The binder started out covering a hydrophobic patch on transcription elongation factor GreA, where a protruding proline and phenylalanine sit beside a pocket rimmed with acidic side chains. All structures and binding outcomes here were computed; nothing was measured experimentally.

Target sequence: MTVEKSYYMTQEGKDKLEEELHYLKTDRRQEVVERIKVARDFGDLSENSEYDAAKDEQAFVEQRITQVEKMIRNAVIIENDNDNPNIVSLGKSVSFVELPDGDEETYTIVGSAEADPFEGKISNDSPMATSLLGKEIGEEVTVTTPGGDIDVRITNVE

Starting design, a 63-residue helical minibinder: MIEKLKEMKKELKYYDKYELIKSYKKHYRIYLLFIDPKDKEVSKAFYELFKEFRKEMRKRESQ

This is the structural model for those sequences.
């Protein structure tokens, strides 16, 4: 028996995962198989690059399906908590400035399954979120990253 | 997110020198601050992207 990780997420996040799983299984999987078949049938040097890309995509699709199924199976639904409006918590947006003179940045802290920093959503397990969770507006926090420590000040939580 | 990283990887050869460096710095910062280091799939996708950035930069310096 393998101990599986719990995946904390909102109901909206789970719904999006279920939509993604449906799309991956019904459309994406078949699309990639066809790309590989076509790439293999017409060989030259440029086809080698396209074949490699198609194989990478196939691996991603299959791994993503497995991961999404695991996340859905082990999902723990959380709702936004209204108890402590000034405390950084999962599901809230946190604004901060990198000290001493950084610009203000705002991110929503979500579960790892919902994370996409390019859309302003950071995982609760990321270095930034891990350091900011439980902290209050106005606190100066040291964020430990693989590349070193940085200091930030929390300017807003909503 | 992994799909966005794969799309970026395919587009790097069309970037000019300044766009390439700027994009590399942007993605590296995102990786350091906002990516769960325990997420091996996302980390691998970033690693492959950084590998392609470095390959493109070396290619242009040798030409």
């Amino acid at each position: 028996m393998t101990v599986e990780k719990s995946y904390y997420m909102t109901q909206e996040g789970k719904d999006k995962l279920e939509e993604e799983l449906h799309y991956l299984k019904t459309d994406r999987r078949q699309e990639v198989v066809e790309r590989i078949k076509v790439a293999r049938d017409f060989g030259d040097l440029s086809e080698n690059s396209e074949y490699d890309a198609a194989k990478d995509e196939q691996a991603f699709v299959e791994q993503r399906i497995t991961q999404v199924e695991k996340m859905i199976r082990n999902a723990v639904i959380i709702e936004n908590d209204n108890d402590n409006p000034n405390i950084v918590s999962l599901g809230k947006s946190v604004s901060f400035v990198e000290l001493p003179d950084g610009d203000e940045e705002t991110y929503t802290i979500v579960g790892s399954a919902e994370a996409d920093p390019f859309e302003g959503k950071i995982s609760n397990d990321s270095p930034m979120a891990t350091s900011l969770l439980g902290k209050e507006i106005g606190e100066e926090v040291t964020v430990t990253t693989p590349g070193g420590d940085i200091d930030v000040r929390i300017t807003n939580v909503e | 997110m992994i799909e966005k990283l794969k799309e970026m990887k395919k587009e790097l050869k069309y970037y000019d020198k300044y766009e390439l460096i700027k994009s590399y710095k942007k993605h590296y910062r995102i990786y350091l601050l906002f990516i769960d280091p325990k997420d091996k799939e996302v980390s691998k996708a970033f690693y492959e992207l950084f590998k392609e950035f470095r390959k493109e930069m070396r290619k242009r310096e040798s030409q």

Each variant was built on the current lead, the best design so far. Swapped residues are always the binder's, and the partners they touch are GreA's.

## Variant 1: Arg29Phe, Leu33Phe, Phe34Leu

In helix 2, Arg29 paired with Glu98 and Glu105, Leu33 touched Met128 and Ile150, and Phe34 filled the pocket of Phe96, Tyr107, Pro117, Ile122 and Met128. Predicted engagement was comparable to the starting design, which remained the lead. In a shifted pose, Phe33 kept the backbone hydrogen bond to Met128 and reached Val143 and Thr145, perhaps offsetting the lost salt bridges and Phe96 contact.

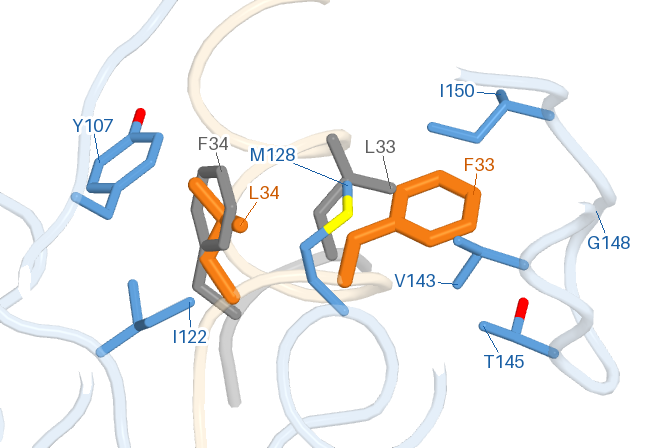
Phe34Leu and Leu33Phe (old side chains gray, new orange) with target Tyr107, Ile122, Met128 and Val143 (blue). Only one of the repeated predictions is pictured each time, with dashes for its possible hydrogen bonds; the discussion ignores those that don't recur across predictions.

## Variant 2: Phe34Val, Pro37His, Glu41Thr

Phe34 occupied the pocket, while loop residue Pro37 and helix 3's Glu41 had no steady partners. The modelled complex seemed far more loosely bound, with no reliable pose. Valine may be too short for the pocket, though it wasn't tested alone.

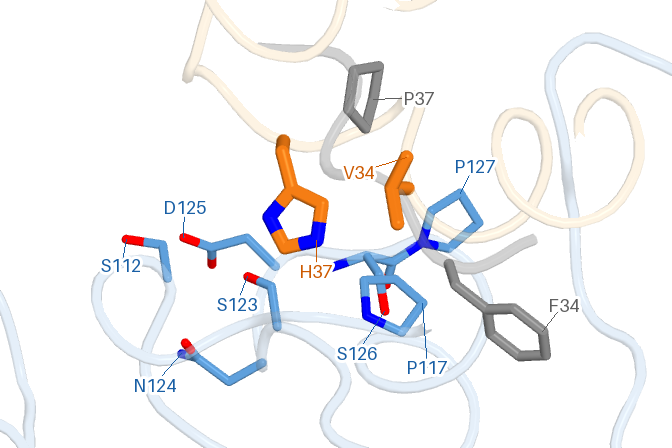
Phe34Val and Pro37His, overlaid on the earlier pose, near target Pro117, Ser123 and Asp125.

## Variant 3: Lys4Tyr, Phe34Tyr, Ile35Val

Helix 1's Lys4 paired with Asp116 and Glu119, Phe34 sat in the pocket, and Ile35 grazed Pro117. Predicted affinity fell sharply, and the binder's placement became uncertain. Losing salt bridges or burying a hydroxyl could be responsible.

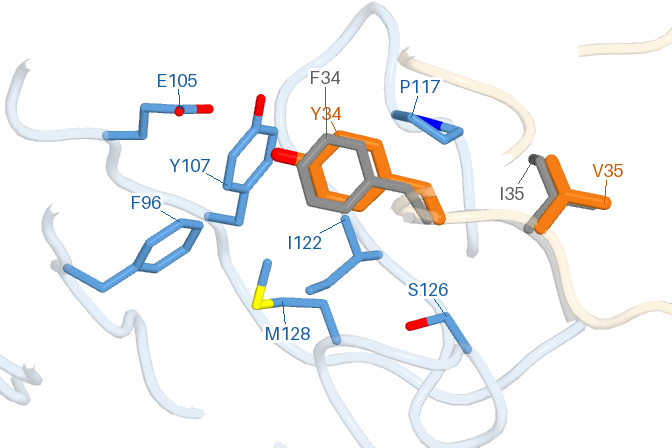
Phe34Tyr and Ile35Val, overlaid on the earlier pose, near target Phe96, Tyr107 and Pro117.

## Variant 4: His27Tyr, Leu32Phe, Leu33Ile

Along helix 2, His27 touched Phe118, Leu32 touched Gly147, and Leu33 lay against Met128. This binder was predicted to engage far less tightly than the current lead. No trustworthy pose emerged, so crowding from the larger rings is only a guess.

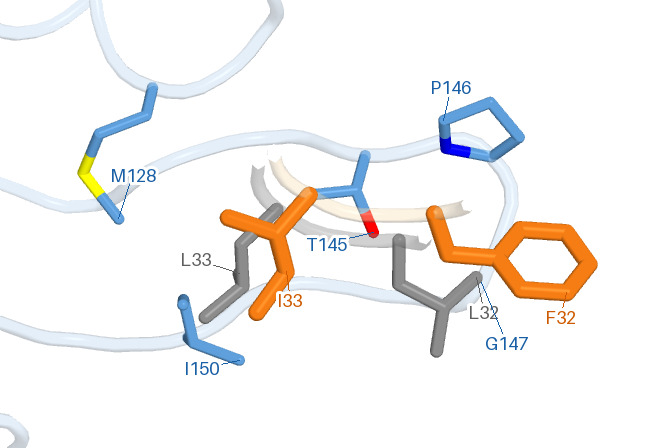
Leu33Ile and Leu32Phe near target Met128, Pro146 and Gly147.

## Variant 5: Lys38Phe, Ser43Asp

Neither Lys38 in the loop nor Ser43 in helix 3 had a steady contact. The variant outperformed the current lead in predicted binding and replaced it. The pose shifted: Phe38 lay against Glu20 and Tyr23, Asp43 grazed Arg28, and binder Asp36 hydrogen-bonded to Ser112. The pair apparently opened up another stretch of target surface.

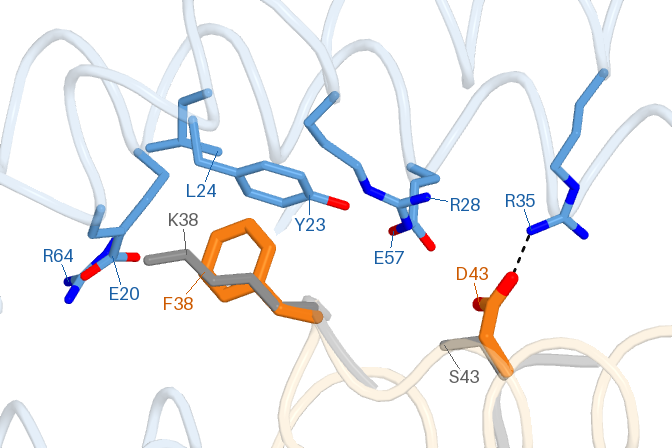
Lys38Phe and Ser43Asp, with the old binder overlaid on the new pose, near target Glu20, Tyr23 and Arg28.

## Variant 6: Asp36Ser, Tyr47Phe, Lys51Val

Asp36 bonded to Ser112 but sat beside the like-charged Asp125; in helix 3, Tyr47 touched Arg35 and Lys51 grazed Glu50. Predicted engagement improved, making this the lead. Ser36 hydrogen-bonded to Asp125, Phe47 added Ala53 and Ala54, Val51 met Glu50, and binder Arg54 paired with Asp56. Relieved repulsion and closer packing may both have helped.

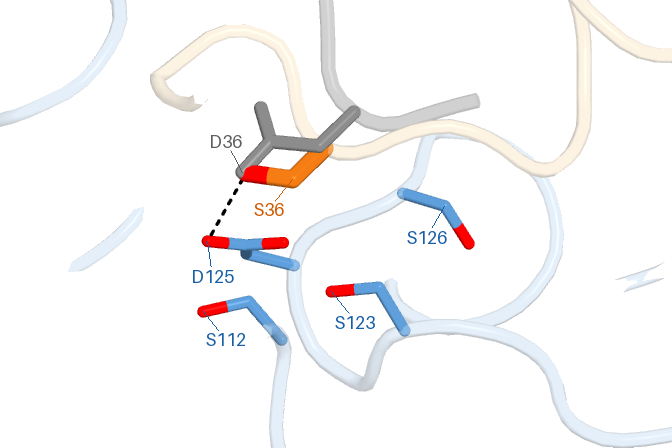
Asp36Ser near target Ser112 and Asp125.

## Variant 7: Leu32Met, Phe47Tyr, Arg54Val

Leu32 touched Phe60 and Pro146, Phe47 rested on Arg35, Ala53 and Ala54, and Arg54 formed salt bridges with Asp52 and Asp56. The modelled complex seemed more loosely bound. Met32 kept only Pro146, while Tyr47 and Val54 held no steady contacts. Removing a positive charge from an acidic patch likely contributed.

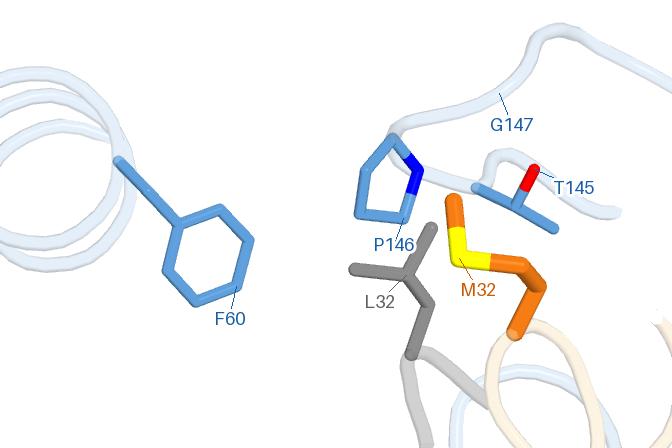
Leu32Met near target Phe60 and Pro146.

## Variant 8: Leu5Phe, Phe46Met, Phe47Met

Leu5 and Phe46 both touched Phe118, and Phe47 lay against Arg35 and the alanines. Predicted affinity dropped steeply. Phe5 retained Phe118, Met46 lost it, and Met47 moved to Phe60 and Val61 as the pose shifted. The helix 3 rings may have positioned the binder better than flexible methionines could.

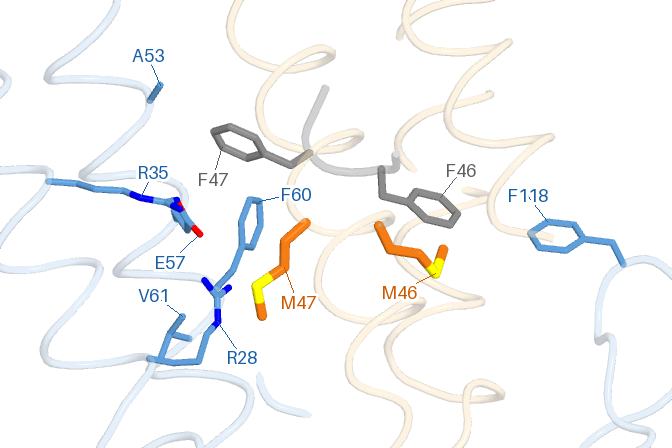
Phe47Met and Phe46Met with target Arg35, Phe60, Val61 and Phe118.

## Variant 9: Leu5Gln, Tyr24Glu, Val51Leu

Leu5 contacted Phe118, helix 2's Tyr24 brushed Asp56, and Val51 touched Glu50. This binder was predicted to engage far less tightly, and found no dependable pose. A polar group against Phe118 and an acid near Asp56 are both plausible causes.

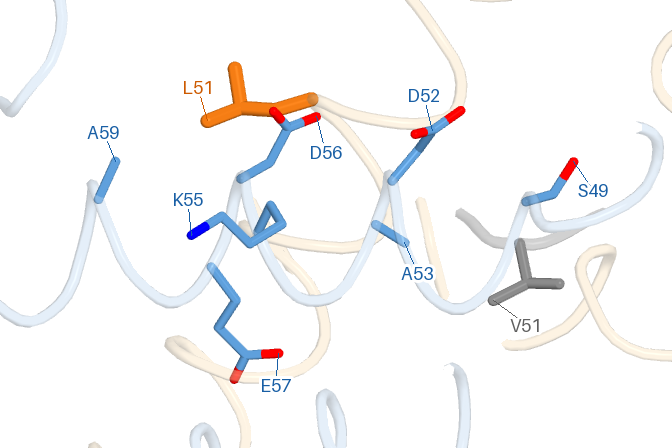
Val51Leu, overlaid on the earlier pose, near target Ser49, Asp52 and Ala53.

## Variant 10: Tyr31Phe, Ile35Met, Phe38Leu

Tyr31 in helix 2 hydrogen-bonded to Glu57 and touched Phe60, Ile35 touched Pro117, and Phe38 covered Glu19, Glu20, Tyr23 and Asp125. The variant roughly matched the current lead in predicted binding and wasn't kept. Phe31 disengaged, but Met35 and Leu38 preserved most loop contacts. Binder Tyr28 picked up Phe60, possibly compensating.

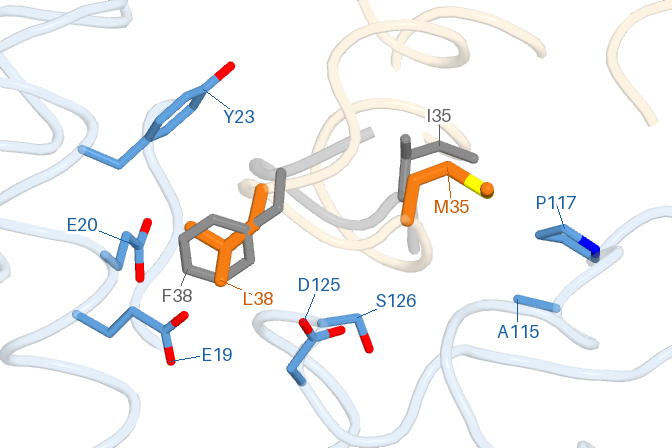
Phe38Leu and Ile35Met near target Glu20, Tyr23 and Pro117.

## Variant 11: Ile30Thr, Phe38Gln, Phe47Tyr

Helix 2's Ile30 lay against Pro117 and Phe118, Phe38 covered the Tyr23 patch, and Phe47 the Arg35 site. Predicted engagement was comparable, so the lead stood. Thr30 kept its partners, Gln38 kept only Tyr23, and Tyr47 added a hydrogen bond to Glu50's backbone. Gains and losses may have cancelled.

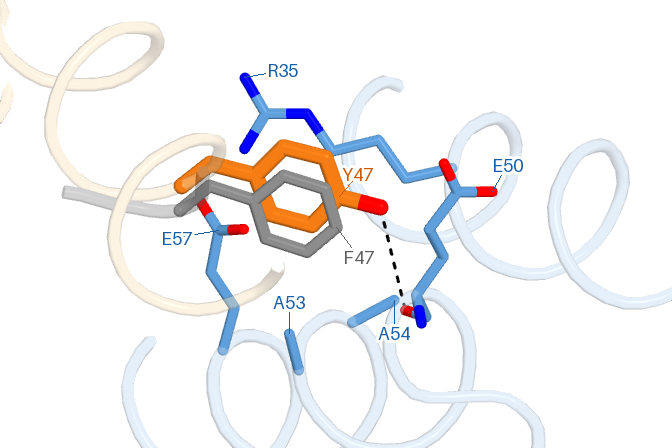
Phe47Tyr near target Arg35, Glu50 and Ala53.

## Variant 12: Ile35Val, Glu41Lys, Phe47Tyr

Ile35 touched Pro117, Glu41 had no steady partner, and Phe47 occupied the Arg35 site. The modelled complex seemed more tightly bound, and this became the lead. Val35 only grazed the target, while Tyr47 again bonded to Glu50's backbone. Lys41 made no steady contact but might suit this acidic surface at a distance; the contacts don't settle it.

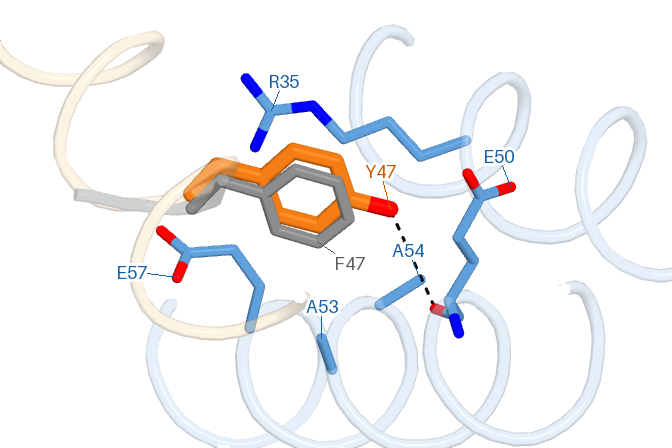
Phe47Tyr with target Arg35, Glu50 and Ala54.

## Variant 13: Lys4Arg, Leu32Ala, Tyr47Phe

Lys4 paired with Asp116 and Glu119 and touched Phe118, Leu32 touched Phe60 and Pro146, and Tyr47 bonded to Glu50. Predicted affinity went up, and the swaps were kept. Arg4 retained Phe118 and Glu119, Ala32 kept its partners, and Phe47 stayed packed without the hydrogen bond, suggesting the hydroxyl was dispensable. Binder Tyr28 reached Pro146, perhaps using room left by alanine.

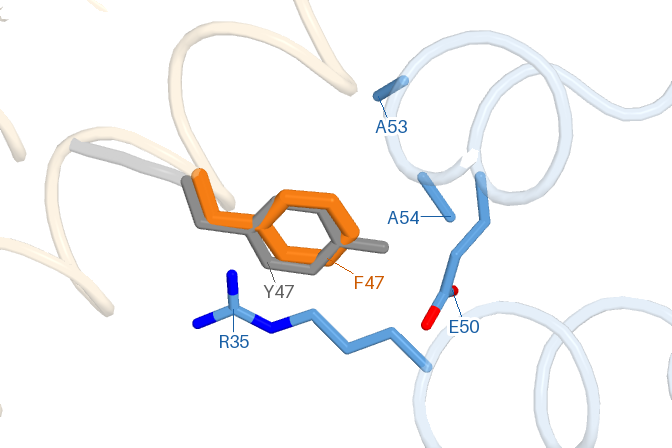
Tyr47Phe near target Arg35, Glu50, Ala53 and Ala54.

## Variant 14: Phe34Leu, Phe38Leu, Phe47Asn

These rings occupied the Met128 pocket, the Tyr23 patch and the Arg35 site, respectively. The variant underperformed the current lead in predicted binding. The leucines kept most contacts, but Asn47 barely reached the target, and binder Asp43 lost its salt bridge to Arg35. Both leucines had been tolerated earlier, which points toward Asn47.

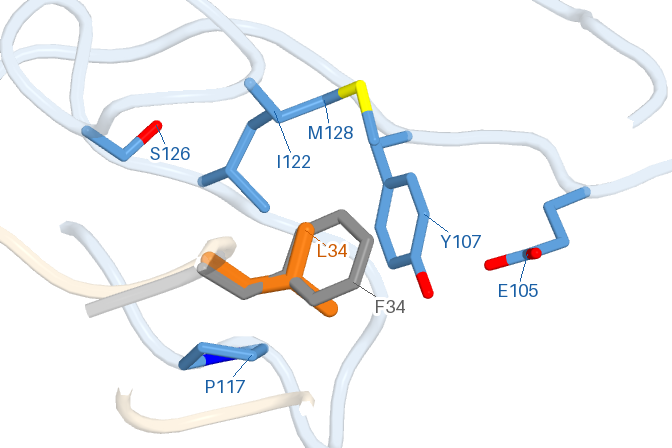
Phe34Leu among target Tyr107, Pro117, Ile122 and Met128.

## Variant 15: Lys40Arg, Phe50Tyr, Arg58Lys

On helix 3, Lys40 bonded to Tyr23, Asp27 and Glu31, Phe50 brushed Ala53, and Arg58 engaged Ser46, Glu47 and Asp52. Predicted engagement was greatly reduced. Arg40 switched its salt bridging to Glu20, Tyr50 touched Asp56, Lys58 kept only Asp52, and the binder's N-terminus lost contacts. Charge was conserved, so side-chain geometry probably mattered.

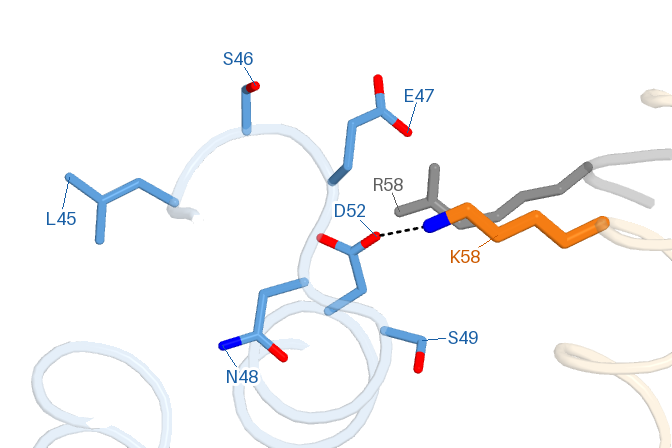
Arg58Lys near target Ser46, Glu47 and Asp52.

## Variant 16: Met1Leu, Tyr31Arg, Phe47Ala

Met1 covered Asp116 through Phe118, Tyr31 hydrogen-bonded to Arg28 and Glu57, and Phe47 filled the Arg35 site. The modelled complex seemed far looser. Leu1 kept its partners, Arg31 paired with Glu57 but approached the positive Arg28, and Ala47 hardly touched anything. Repulsion and lost packing are both likely costs.

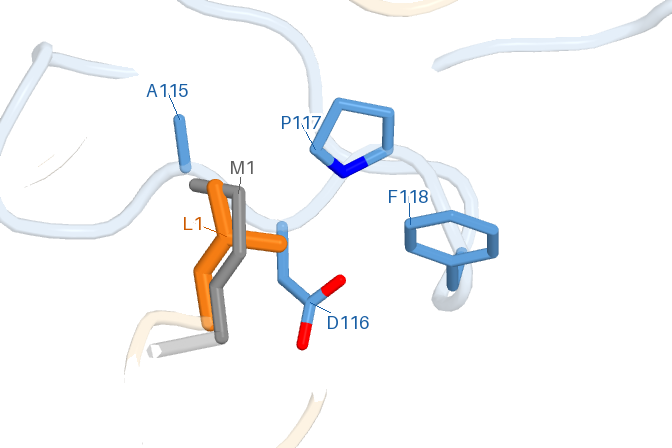
Met1Leu near target Asp116, Pro117 and Phe118.

## Variant 17: Ile30Tyr, Ser36Ala

Ile30 rested on Pro117 and Phe118, and Ser36 hydrogen-bonded to Asp125. This binder was predicted to engage far less tightly and couldn't be placed reliably. Tyrosine may be too bulky there, and alanine has no hydroxyl to offer Asp125.

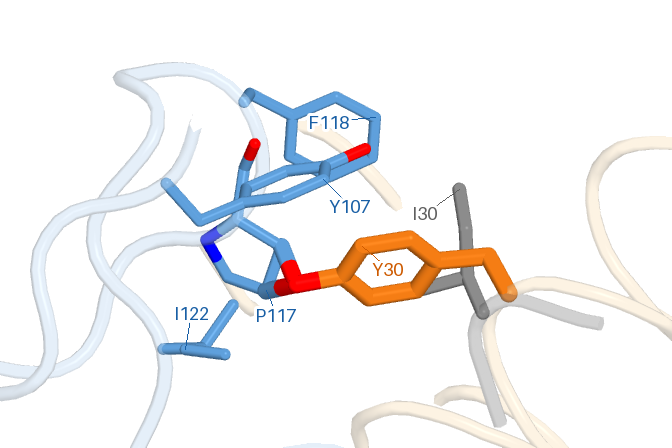
Ile30Tyr near target Tyr107, Pro117 and Phe118.

## Variant 18: Arg4Ile, Lys40Asn, Arg54His

Arg4 paired with Glu119, Lys40 with Asp27 and Glu31, and Arg54 with Asp56. The variant fell far short of the current lead in predicted binding. Ile4 still touched Phe118, while Asn40 and His54 hydrogen-bonded to Tyr23 and Asp56, respectively. Those contacts apparently couldn't replace the salt bridges.

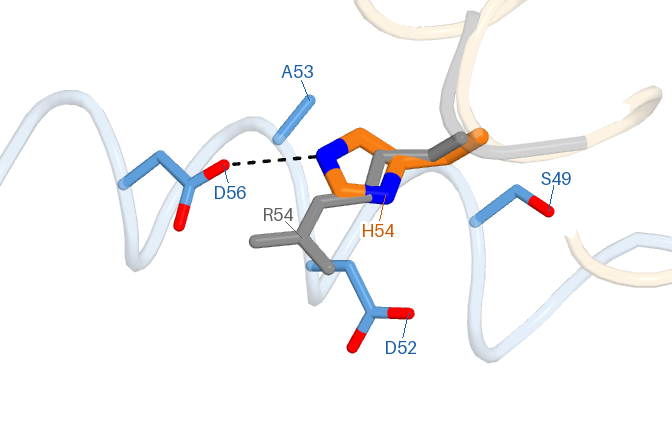
Arg54His near target Ser49, Asp52 and Asp56.

## The final design

Variant 13 was best overall, with far better predicted binding than the start. It carried Lys4Arg, Leu32Ala, Ile35Val, Asp36Ser, Lys38Phe, Glu41Lys, Ser43Asp, Tyr47Phe and Lys51Val.

Final sequence: MIERLKEMKKELKYYDKYELIKSYKKHYRIYALFVSPFDKKVDKAFFELFVEFRKEMRKRESQ

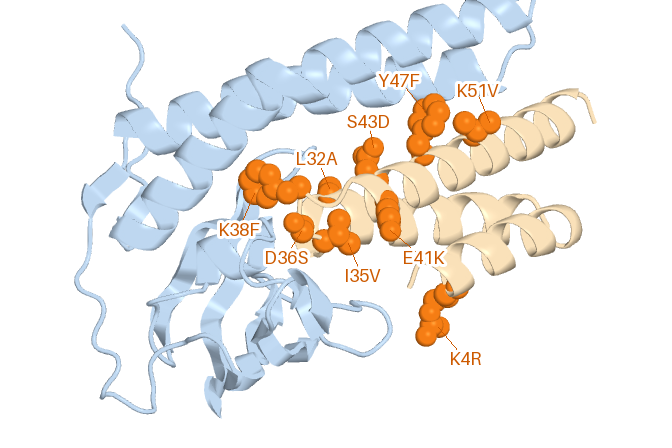
The final complex, with GreA pale blue, the binder pale orange and side chains changed from the start as orange spheres.

Because swaps came in groups, individual preferences are inferences. The predictions favor nonpolar binder residues at 1, 5 and 30 around target Pro117 and Phe118, with Leu33 and Phe34 against target Met128. They also favor a small hydrogen-bond donor at binder position 36, phenylalanine at 38 (though leucine and glutamine were tolerated), and phenylalanine or tyrosine at 47. Around that core, binder Arg4, Lys40, Arg54 and Arg58 complement the target's acids.

The predictions argue against valine or tyrosine at binder position 34, extra bulk at 30, an acid at 36, a small side chain at 47, and neutralizing those basic residues. Even exchanging lysine and arginine needs checking site by site.